# Nanobody substitutions against a Burkholderiales stress responsive protein

The target is a stress responsive protein from Burkholderiales.

Target sequence: MLRHIVMWTLKRPEDAPKVKALLDSCKGLVPGMYEFDVGIKTEGLEANCDVVLVSTFETKDALAAYIPHPHHQGVVAQIREMAATRHVVDFNV

Starting nanobody sequence: QLQLVESGGGLVQAGGSMRLSCAASRNVDFYEVGWHRQAPGKQRELVAKIIVDIKIYADSVKGRFTISRDNTKNTVYLQMNSLKVEDTAVYYCAANKNPLTPAYWGQGTQVTVSS

Modelled complex:
């Protein structure tokens, strides 16, 4: 199993719900996508990013099918215009 | 708790144009909002969907139909150009938070394209 985690800071933090809606539209996009959870920082808790994706793919091939998918690419293009920073880690579980 | 009301349907000649409206009872800026249609004896099919600024169209309507939204009016539009007899159907507005959640549905509006 491969865990794919991405964190963003946004140019405008108030855009977090828009980024979440875009990412949520990718739920179930490819076979082998298991967990796909998008979070916005919780009021009152310390955070240095605005939005997180926590996802799990069955294999590296499932992740490789997700990345170039046309719908995902459209989502990435819109998020890129709103994001100030992006950090990613992929690891085996 | 979300209500959707379609309007703008009716009778139109082939080659003509028509605009459908879907008025939402509250803000749907972060919903997936789409148009589906059902012709007699056929299954309901996706026509167009808007997710934030992403627009998705069925192959049969690409280049002829345009989905758009006016967030100040909580309204989503379907502009239908170059209409064909096969576009005849009841058109339904639907909204859902994400692909895995159940959609809210409108009552539908009839579109009839005559030759």
């Amino acid at each position: 199993m491969l865990r794919h985690i991405v964190m963003w800071t946004l140019k405008r933090p108030e855009d977090a719900p828009k980024v979440k809606a875009l990412l949520d539209s990718c739920k179930g996009l490819v076979p082998g996508m298991y967990e796909f959870d998008v979070g916005i920082k919780t009021e009152g808790l310390e955070a240095n990013c605005d939005v997180v994706l926590v996802s799990t793919f069955e294999t590296k091939d499932a992740l490789a099918a997700y990345i170039p998918h046309p719908h995902h690419q459209g989502v990435v293009a819109q998020i890129r215009e709103m994001a100030a920073t992006r950090h990613v880690v992929d690891f085996n579980v | 708790q979300l209500q959707l009301v379609e309007s703008g349907g009716g009778l139109v000649q082939a080659g003509g144009s028509m605009r459908l409206s879907c008025a939402a009872s509250r803000n749907v800026d972060f919903y997936e909002v789409g148009w589906h249609r059902q012709a007699p004896g056929k299954q309901r099919e996706l026509v167009a969907k808007i997710i934030v600024d992403i627009k998705i169209y069925a192959d049969s309507v690409k280049g002829r139909f345009t989905i758009s939204r006016d967030n100040t009016k909580n309204t989503v539009y379907l502009q239908m150009n170059s209409l064909k007899v096969e576009d005849t159907a009841v058109y339904y507005c639907a909204a859902n938070k994400n692909p895995l959640t159940p959609a809210y549905w409108g009552q539908g509006t009839q579109v009839t394209v005559s030759s």

All structures and binding effects described here are computed predictions, not experimental measurements.

## CDR3 and CDR1 around target Ser25

The first mutant carries P99M (residues are numbered sequentially along each chain), replacing a CDR3 proline that rests on target Ser25. The predicted effect on binding is unfavorable, so the starting design remains the template, the best design so far and the basis for the next mutant. No reliable binding geometry emerges with Met99. Proline restricts the backbone, and a flexible methionine may let the loop lose its shape.

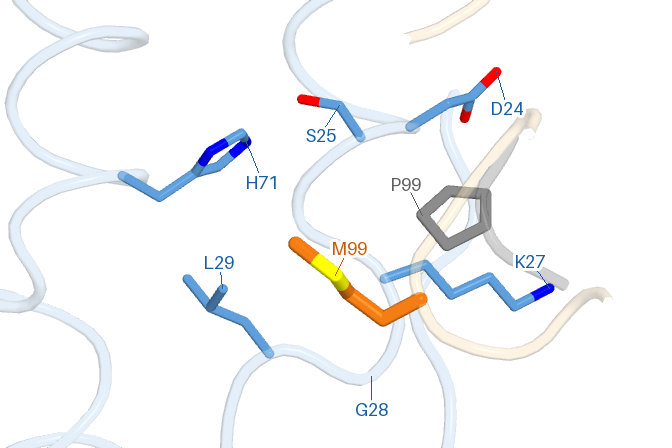
P99M near target Ser25, Lys27, Gly28 and Leu29, with the old side chain in gray, the new one in orange and target residues in blue. Throughout, dashed lines are the polar contacts of just the one model drawn; the description keeps to bonds found in a majority of the models.

In CDR1, E32Y puts an aromatic ring in place of a glutamate that also lies against target Ser25. This variant is expected to bind far more weakly than the template. The nanobody can no longer be placed with confidence, perhaps because the rigid ring is too bulky for the space.

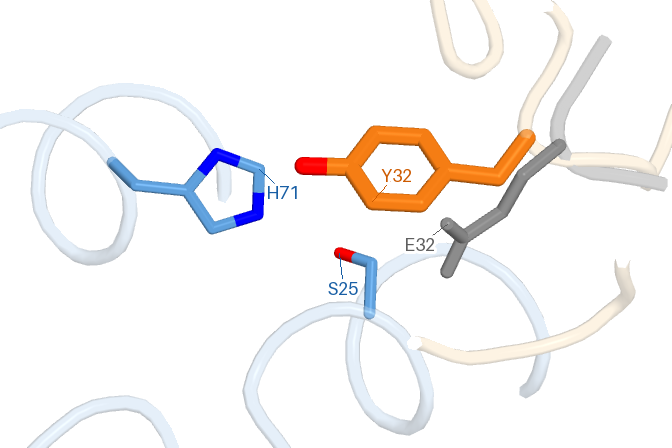
E32Y beside target Ser25 and His71.

## CDR1 and CDR2 along the target's helices

Phe30 in CDR1 lies against Pro17, Lys18 and Ala21 on a target helix, and F30Y adds a hydroxyl to its ring. When this substitution is introduced, the complex is predicted to be tighter, and the mutant becomes the template. Tyr30 touches the same residues, so the contacts alone do not explain the gain. The hydroxyl may suit a partly exposed site while the ring preserves the packing.

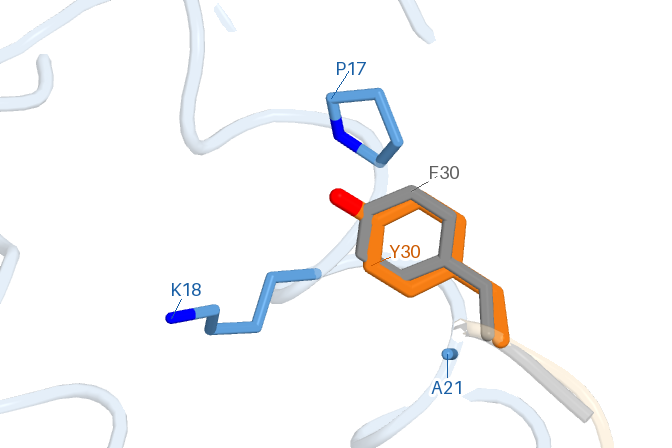
F30Y beside target Pro17, Lys18 and Ala21.

D53S shortens and neutralizes a CDR2 aspartate that only grazes target Gln78. The change is computed to be unfavorable, and Asp53 stays. The mutant has no dependable bound structure, which such a slight contact hardly accounts for. Aspartate often stabilizes turns, so its role may be to shape CDR2.

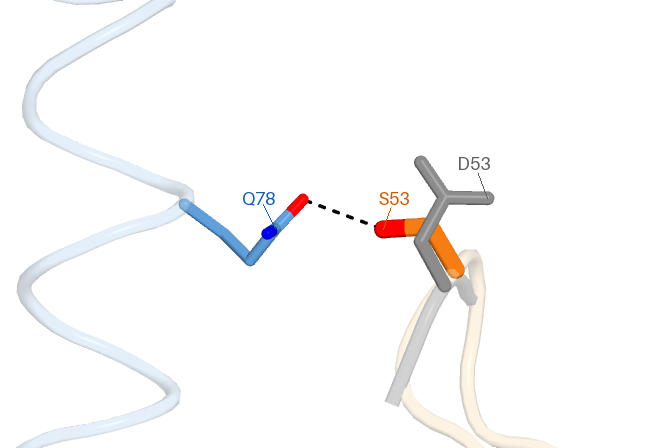
D53S near target Gln78.

Y30W enlarges the CDR1 ring that covers target Pro17, Lys18 and Ala21. The variant is expected to show far weaker binding than the template. With Trp30, the placement of the nanobody becomes uncertain. Since phenylalanine and tyrosine both fit, this patch of helix seems to have room for a single ring but not for the wider indole.

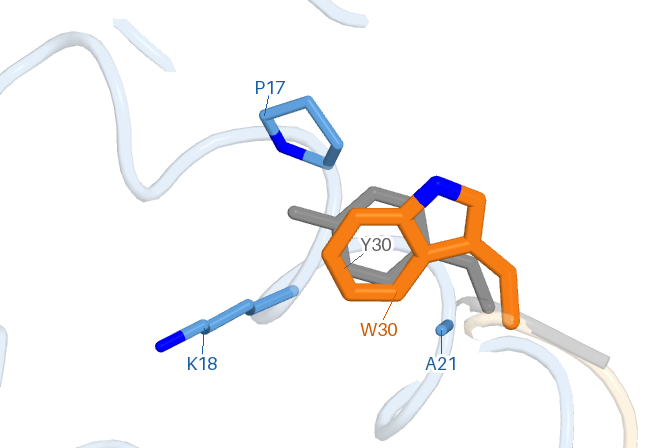
Y30W with target Pro17, Lys18 and Ala21.

Ile54 in CDR2 sits against target Leu22, His71 and Val75, and I54Q exchanges its branched hydrocarbon for a polar amide. With this substitution, the modelled complex is much weaker, and the template is kept. No convincing arrangement is found for Gln54. An amide pressed against leucine and valine would probably give up hydrogen bonds to water without finding replacements.

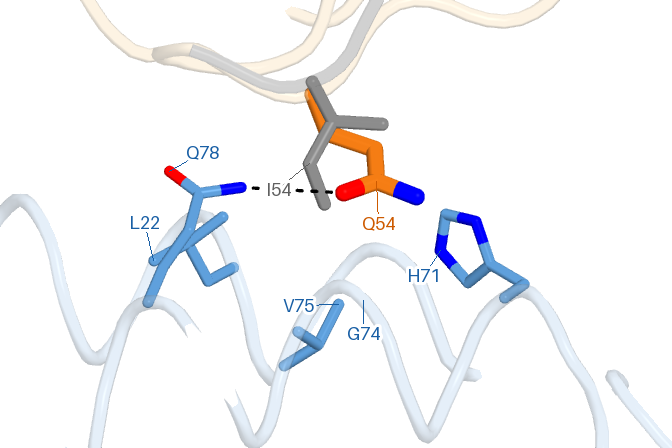
I54Q among target Leu22, His71, Gly74, Val75 and Gln78.

## CDR3 where the target's helix meets a loop

P99L replaces the CDR3 proline on target Ser25 with a branched, hydrophobic residue. The prediction is strongly unfavorable, so Pro99 is retained. As with methionine, the bound position is unresolved. Both replacements are nonpolar, which suggests that proline's compact ring and constrained backbone matter more here than added hydrophobic surface.

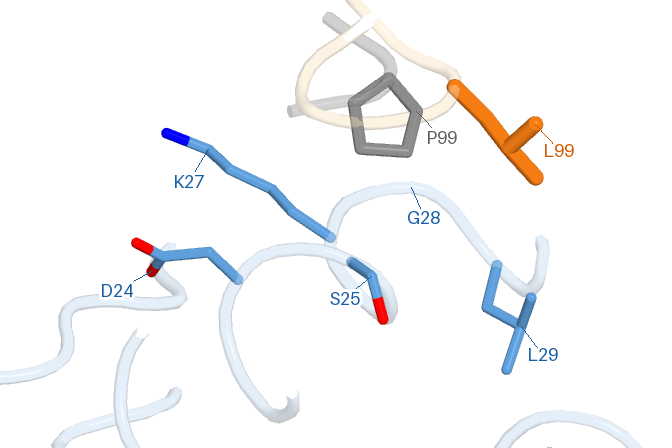
P99L near target Asp24, Ser25, Lys27, Gly28 and Leu29.

Next along CDR3, Leu100 leans on Lys27 in a target loop, and L100Y makes it aromatic. This mutant is expected to bind much less tightly than the template. Its contacts cannot be assigned with confidence. Leucine can nestle against the hydrocarbon part of a lysine, whereas the longer, flat tyrosine may not fit the same space.

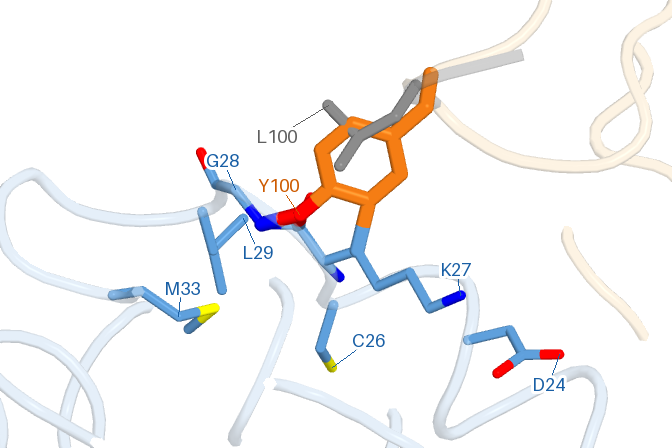
L100Y near target Cys26, Lys27, Gly28, Leu29 and Met33.

N98E lengthens the binder's Asn98, which contacts target Asp24 and Lys27, and gives it a negative charge. Once it is introduced, the complex is predicted to be far weaker, and the template stands. No clear binding mode remains. Although glutamate could in principle pair with target Lys27, repulsion from Asp24 or the extra length may outweigh that attraction.

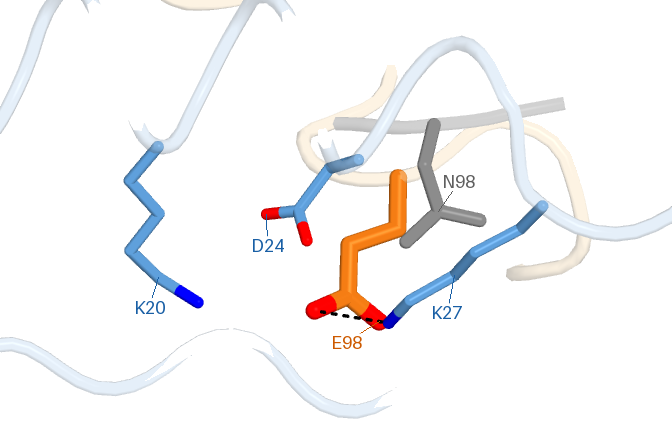
N98E near target Lys20, Asp24 and Lys27.

## The CDR1 position facing target Ser25

E32I replaces the binder's charged Glu32, which rests on target Ser25, with a compact hydrophobic residue. The computed effect is favorable, and Ile32 joins Tyr30 in the template. Ile32 keeps the Ser25 contact and also reaches target His71, which gains a hydrogen bond from the binder's Lys49. Binder Ile54 trades His71 for target Gly74 and Gln78, while in CDR3, Asn98 leaves target Asp24 and Pro99 leaves target Ser25. Isoleucine probably avoids the cost of burying a charge without bringing the bulk of tyrosine, allowing the surrounding loops to resettle.

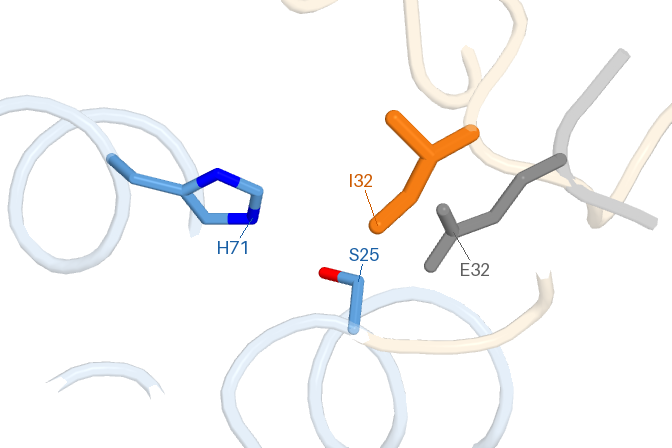
E32I beside target Ser25 and His71.

## CDR3 opposite target Asp24, Ser25 and Lys27

The binder's Asn98 now lies against target Ser25 and Lys27, and N98R puts a long, positive side chain there. The variant is expected to bind far more weakly than the template, and it yields no trustworthy complex. Repulsion from target Lys27 may contribute, but the similar result with glutamate points to size as a shared problem.

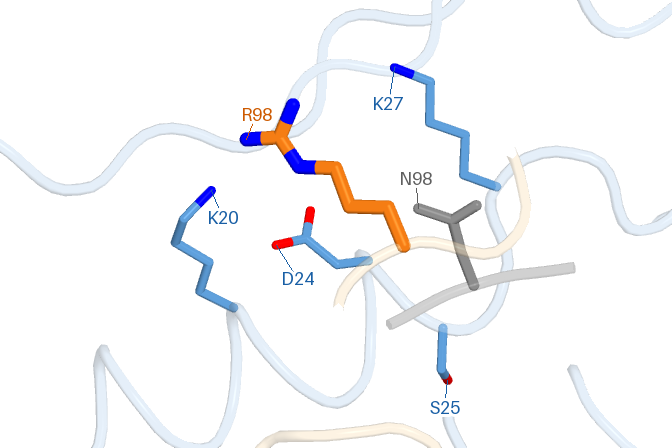
N98R near target Lys20, Asp24, Ser25 and Lys27.

N98T keeps the binder residue facing target Ser25 and Lys27 small and polar, but branches it closer to the backbone. With threonine in place, the modelled complex is weaker, so Asn98 stays. Thr98 contacts target Asp24 and Lys27. Binder Pro99 slips from target Gly28 and Leu29 back to Ser25, and the hydrogen bond from binder Lys49 to target His71 disappears. Threonine appears to fit, at the price of shifting the interface.

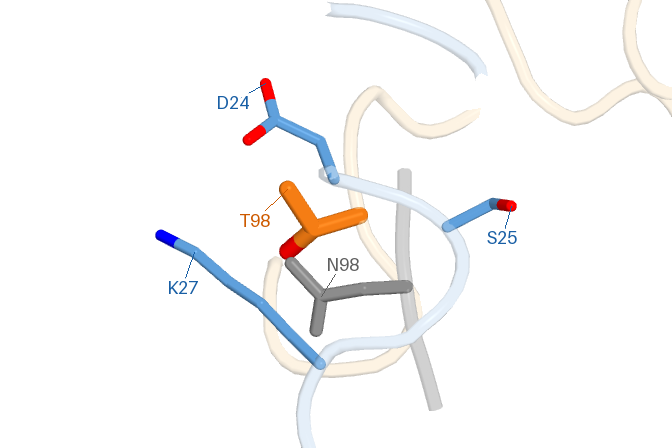
N98T beside target Asp24, Ser25 and Lys27.

K97S trims a CDR3 lysine that only brushes target Asp24 and Ser25. It is predicted to be unfavorable and is not carried forward. Ser97 retains just a faint contact with Asp24. Binder Asn98 moves from target Ser25 to Asp24, binder Pro99 exchanges target Gly28 for Ser25, and binder Lys49 loses its hydrogen bond to target His71. The resemblance to N98T suggests that Lys97 helps position CDR3 despite touching so little.

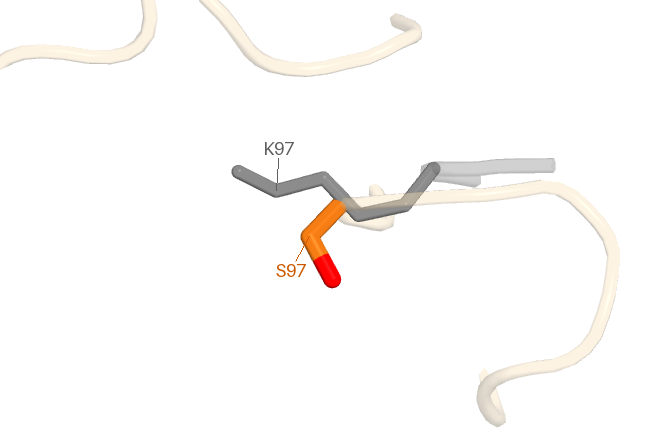
K97S in CDR3, with no target residue close enough to be drawn.

N98Q preserves the amide of the binder residue on target Ser25 and Lys27 and extends it by one methylene. This mutant is predicted to show much weaker binding than the template. No well-defined complex is obtained. Because the charge and functional group are unchanged, length is the likely cause, consistent with glutamate and arginine faring worse than the short threonine.

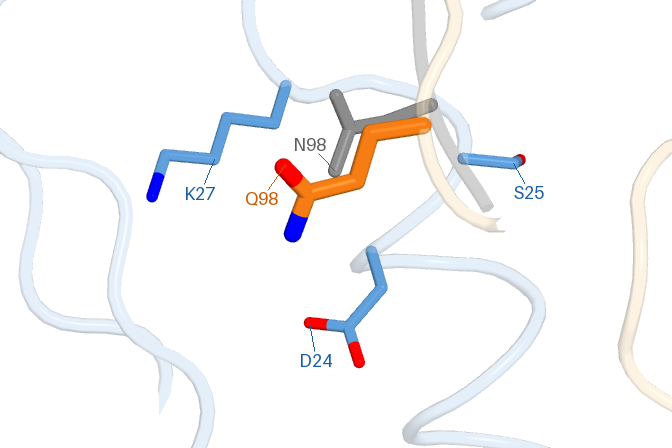
N98Q beside target Asp24, Ser25 and Lys27.

## CDR2 and the edge of CDR1 on the helical face

The binder's Ile54 now contacts target Leu22, Gly74, Val75 and Gln78, and I54L moves its branch point one carbon outward. When this substitution is introduced, the complex is predicted to be far tighter, and Leu54 enters the template. It keeps Gly74, Val75 and Gln78 but releases Leu22, while binder Ile51 moves from target Ser25 onto Ala21 and Leu22. Leucine retains the hydrophobic character that glutamine lacks, and its shape may let CDR2 sit more snugly across both helices.

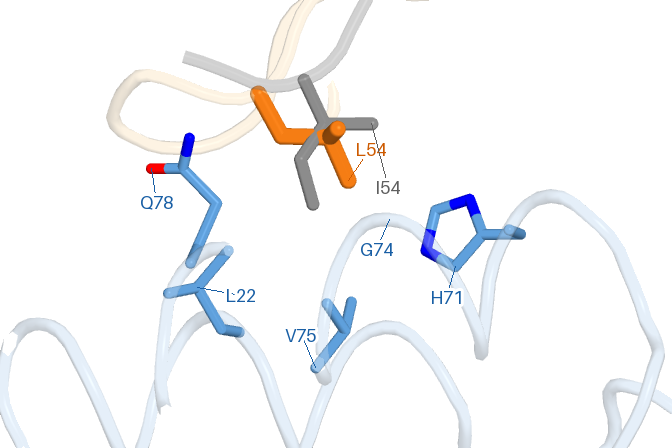
I54L among target Leu22, His71, Gly74, Val75 and Gln78.

D29E lengthens a CDR1 aspartate that has no consistent contact with the target. The modelled effect is favorable, and the substitution is kept. Glu29 just reaches target Lys18, while binder Ile51 loses its contact with target Ala21. The longer side chain may bring its negative charge nearer the lysine, though so light a contact leaves the explanation uncertain.

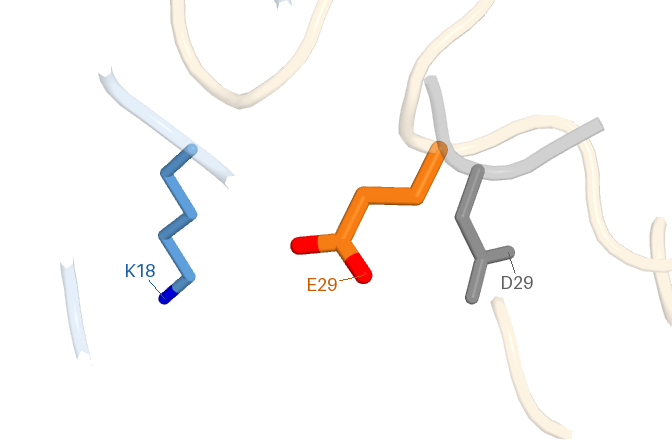
D29E near target Lys18.

## The interface as a whole

The best design in the series combines D29E, F30Y, E32I and I54L. It is predicted to bind far better than the starting nanobody, with a confidently modelled interface.

Final sequence: QLQLVESGGGLVQAGGSMRLSCAASRNVEYYIVGWHRQAPGKQRELVAKIIVDLKIYADSVKGRFTISRDNTKNTVYLQMNSLKVEDTAVYYCAANKNPLTPAYWGQGTQVTVSS

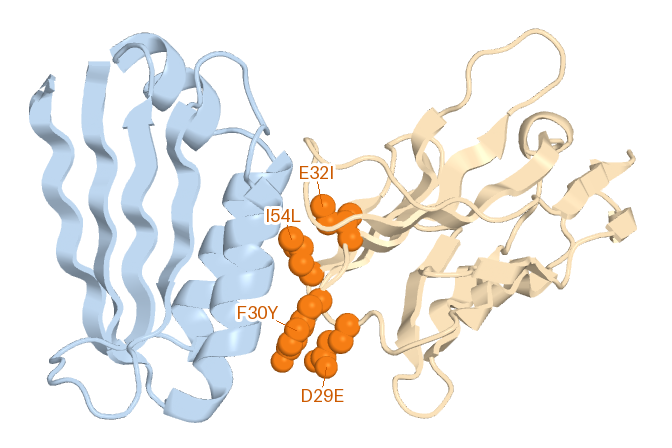
The whole final complex, with the target in pale blue, the binder in pale orange and the side chains that differ from the start as orange spheres.

On the target's helices, the predictions favor closely fitted, mostly nonpolar side chains. Binder position 30 needs a single aromatic ring, preferably tyrosine, over target Pro17, Lys18 and Ala21, and position 32 does best with isoleucine against target Ser25. In CDR2, Ile51 and Val52 cover target Leu22, and leucine is preferred at position 54 against target Gly74, Val75 and Gln78. Target His71 receives packing from binder Ile56 and a hydrogen bond from binder Lys49.

Toward the target's loop, the predictions favor leaving CDR3 as it is, with the short, neutral Asn98 on target Ser25 and Lys27, the rigid Pro99 on target Gly28 and Leu29, and the aliphatic Leu100 on target Lys27 and Gly28. At the rim, they prefer the binder's charged Glu29, Asp53 and Lys97. They argue against tryptophan at binder position 30, tyrosine at 32 or 100, a polar amide at 54, longer side chains at 98, replacing Pro99, and trimming Asp53 or Lys97 to serine.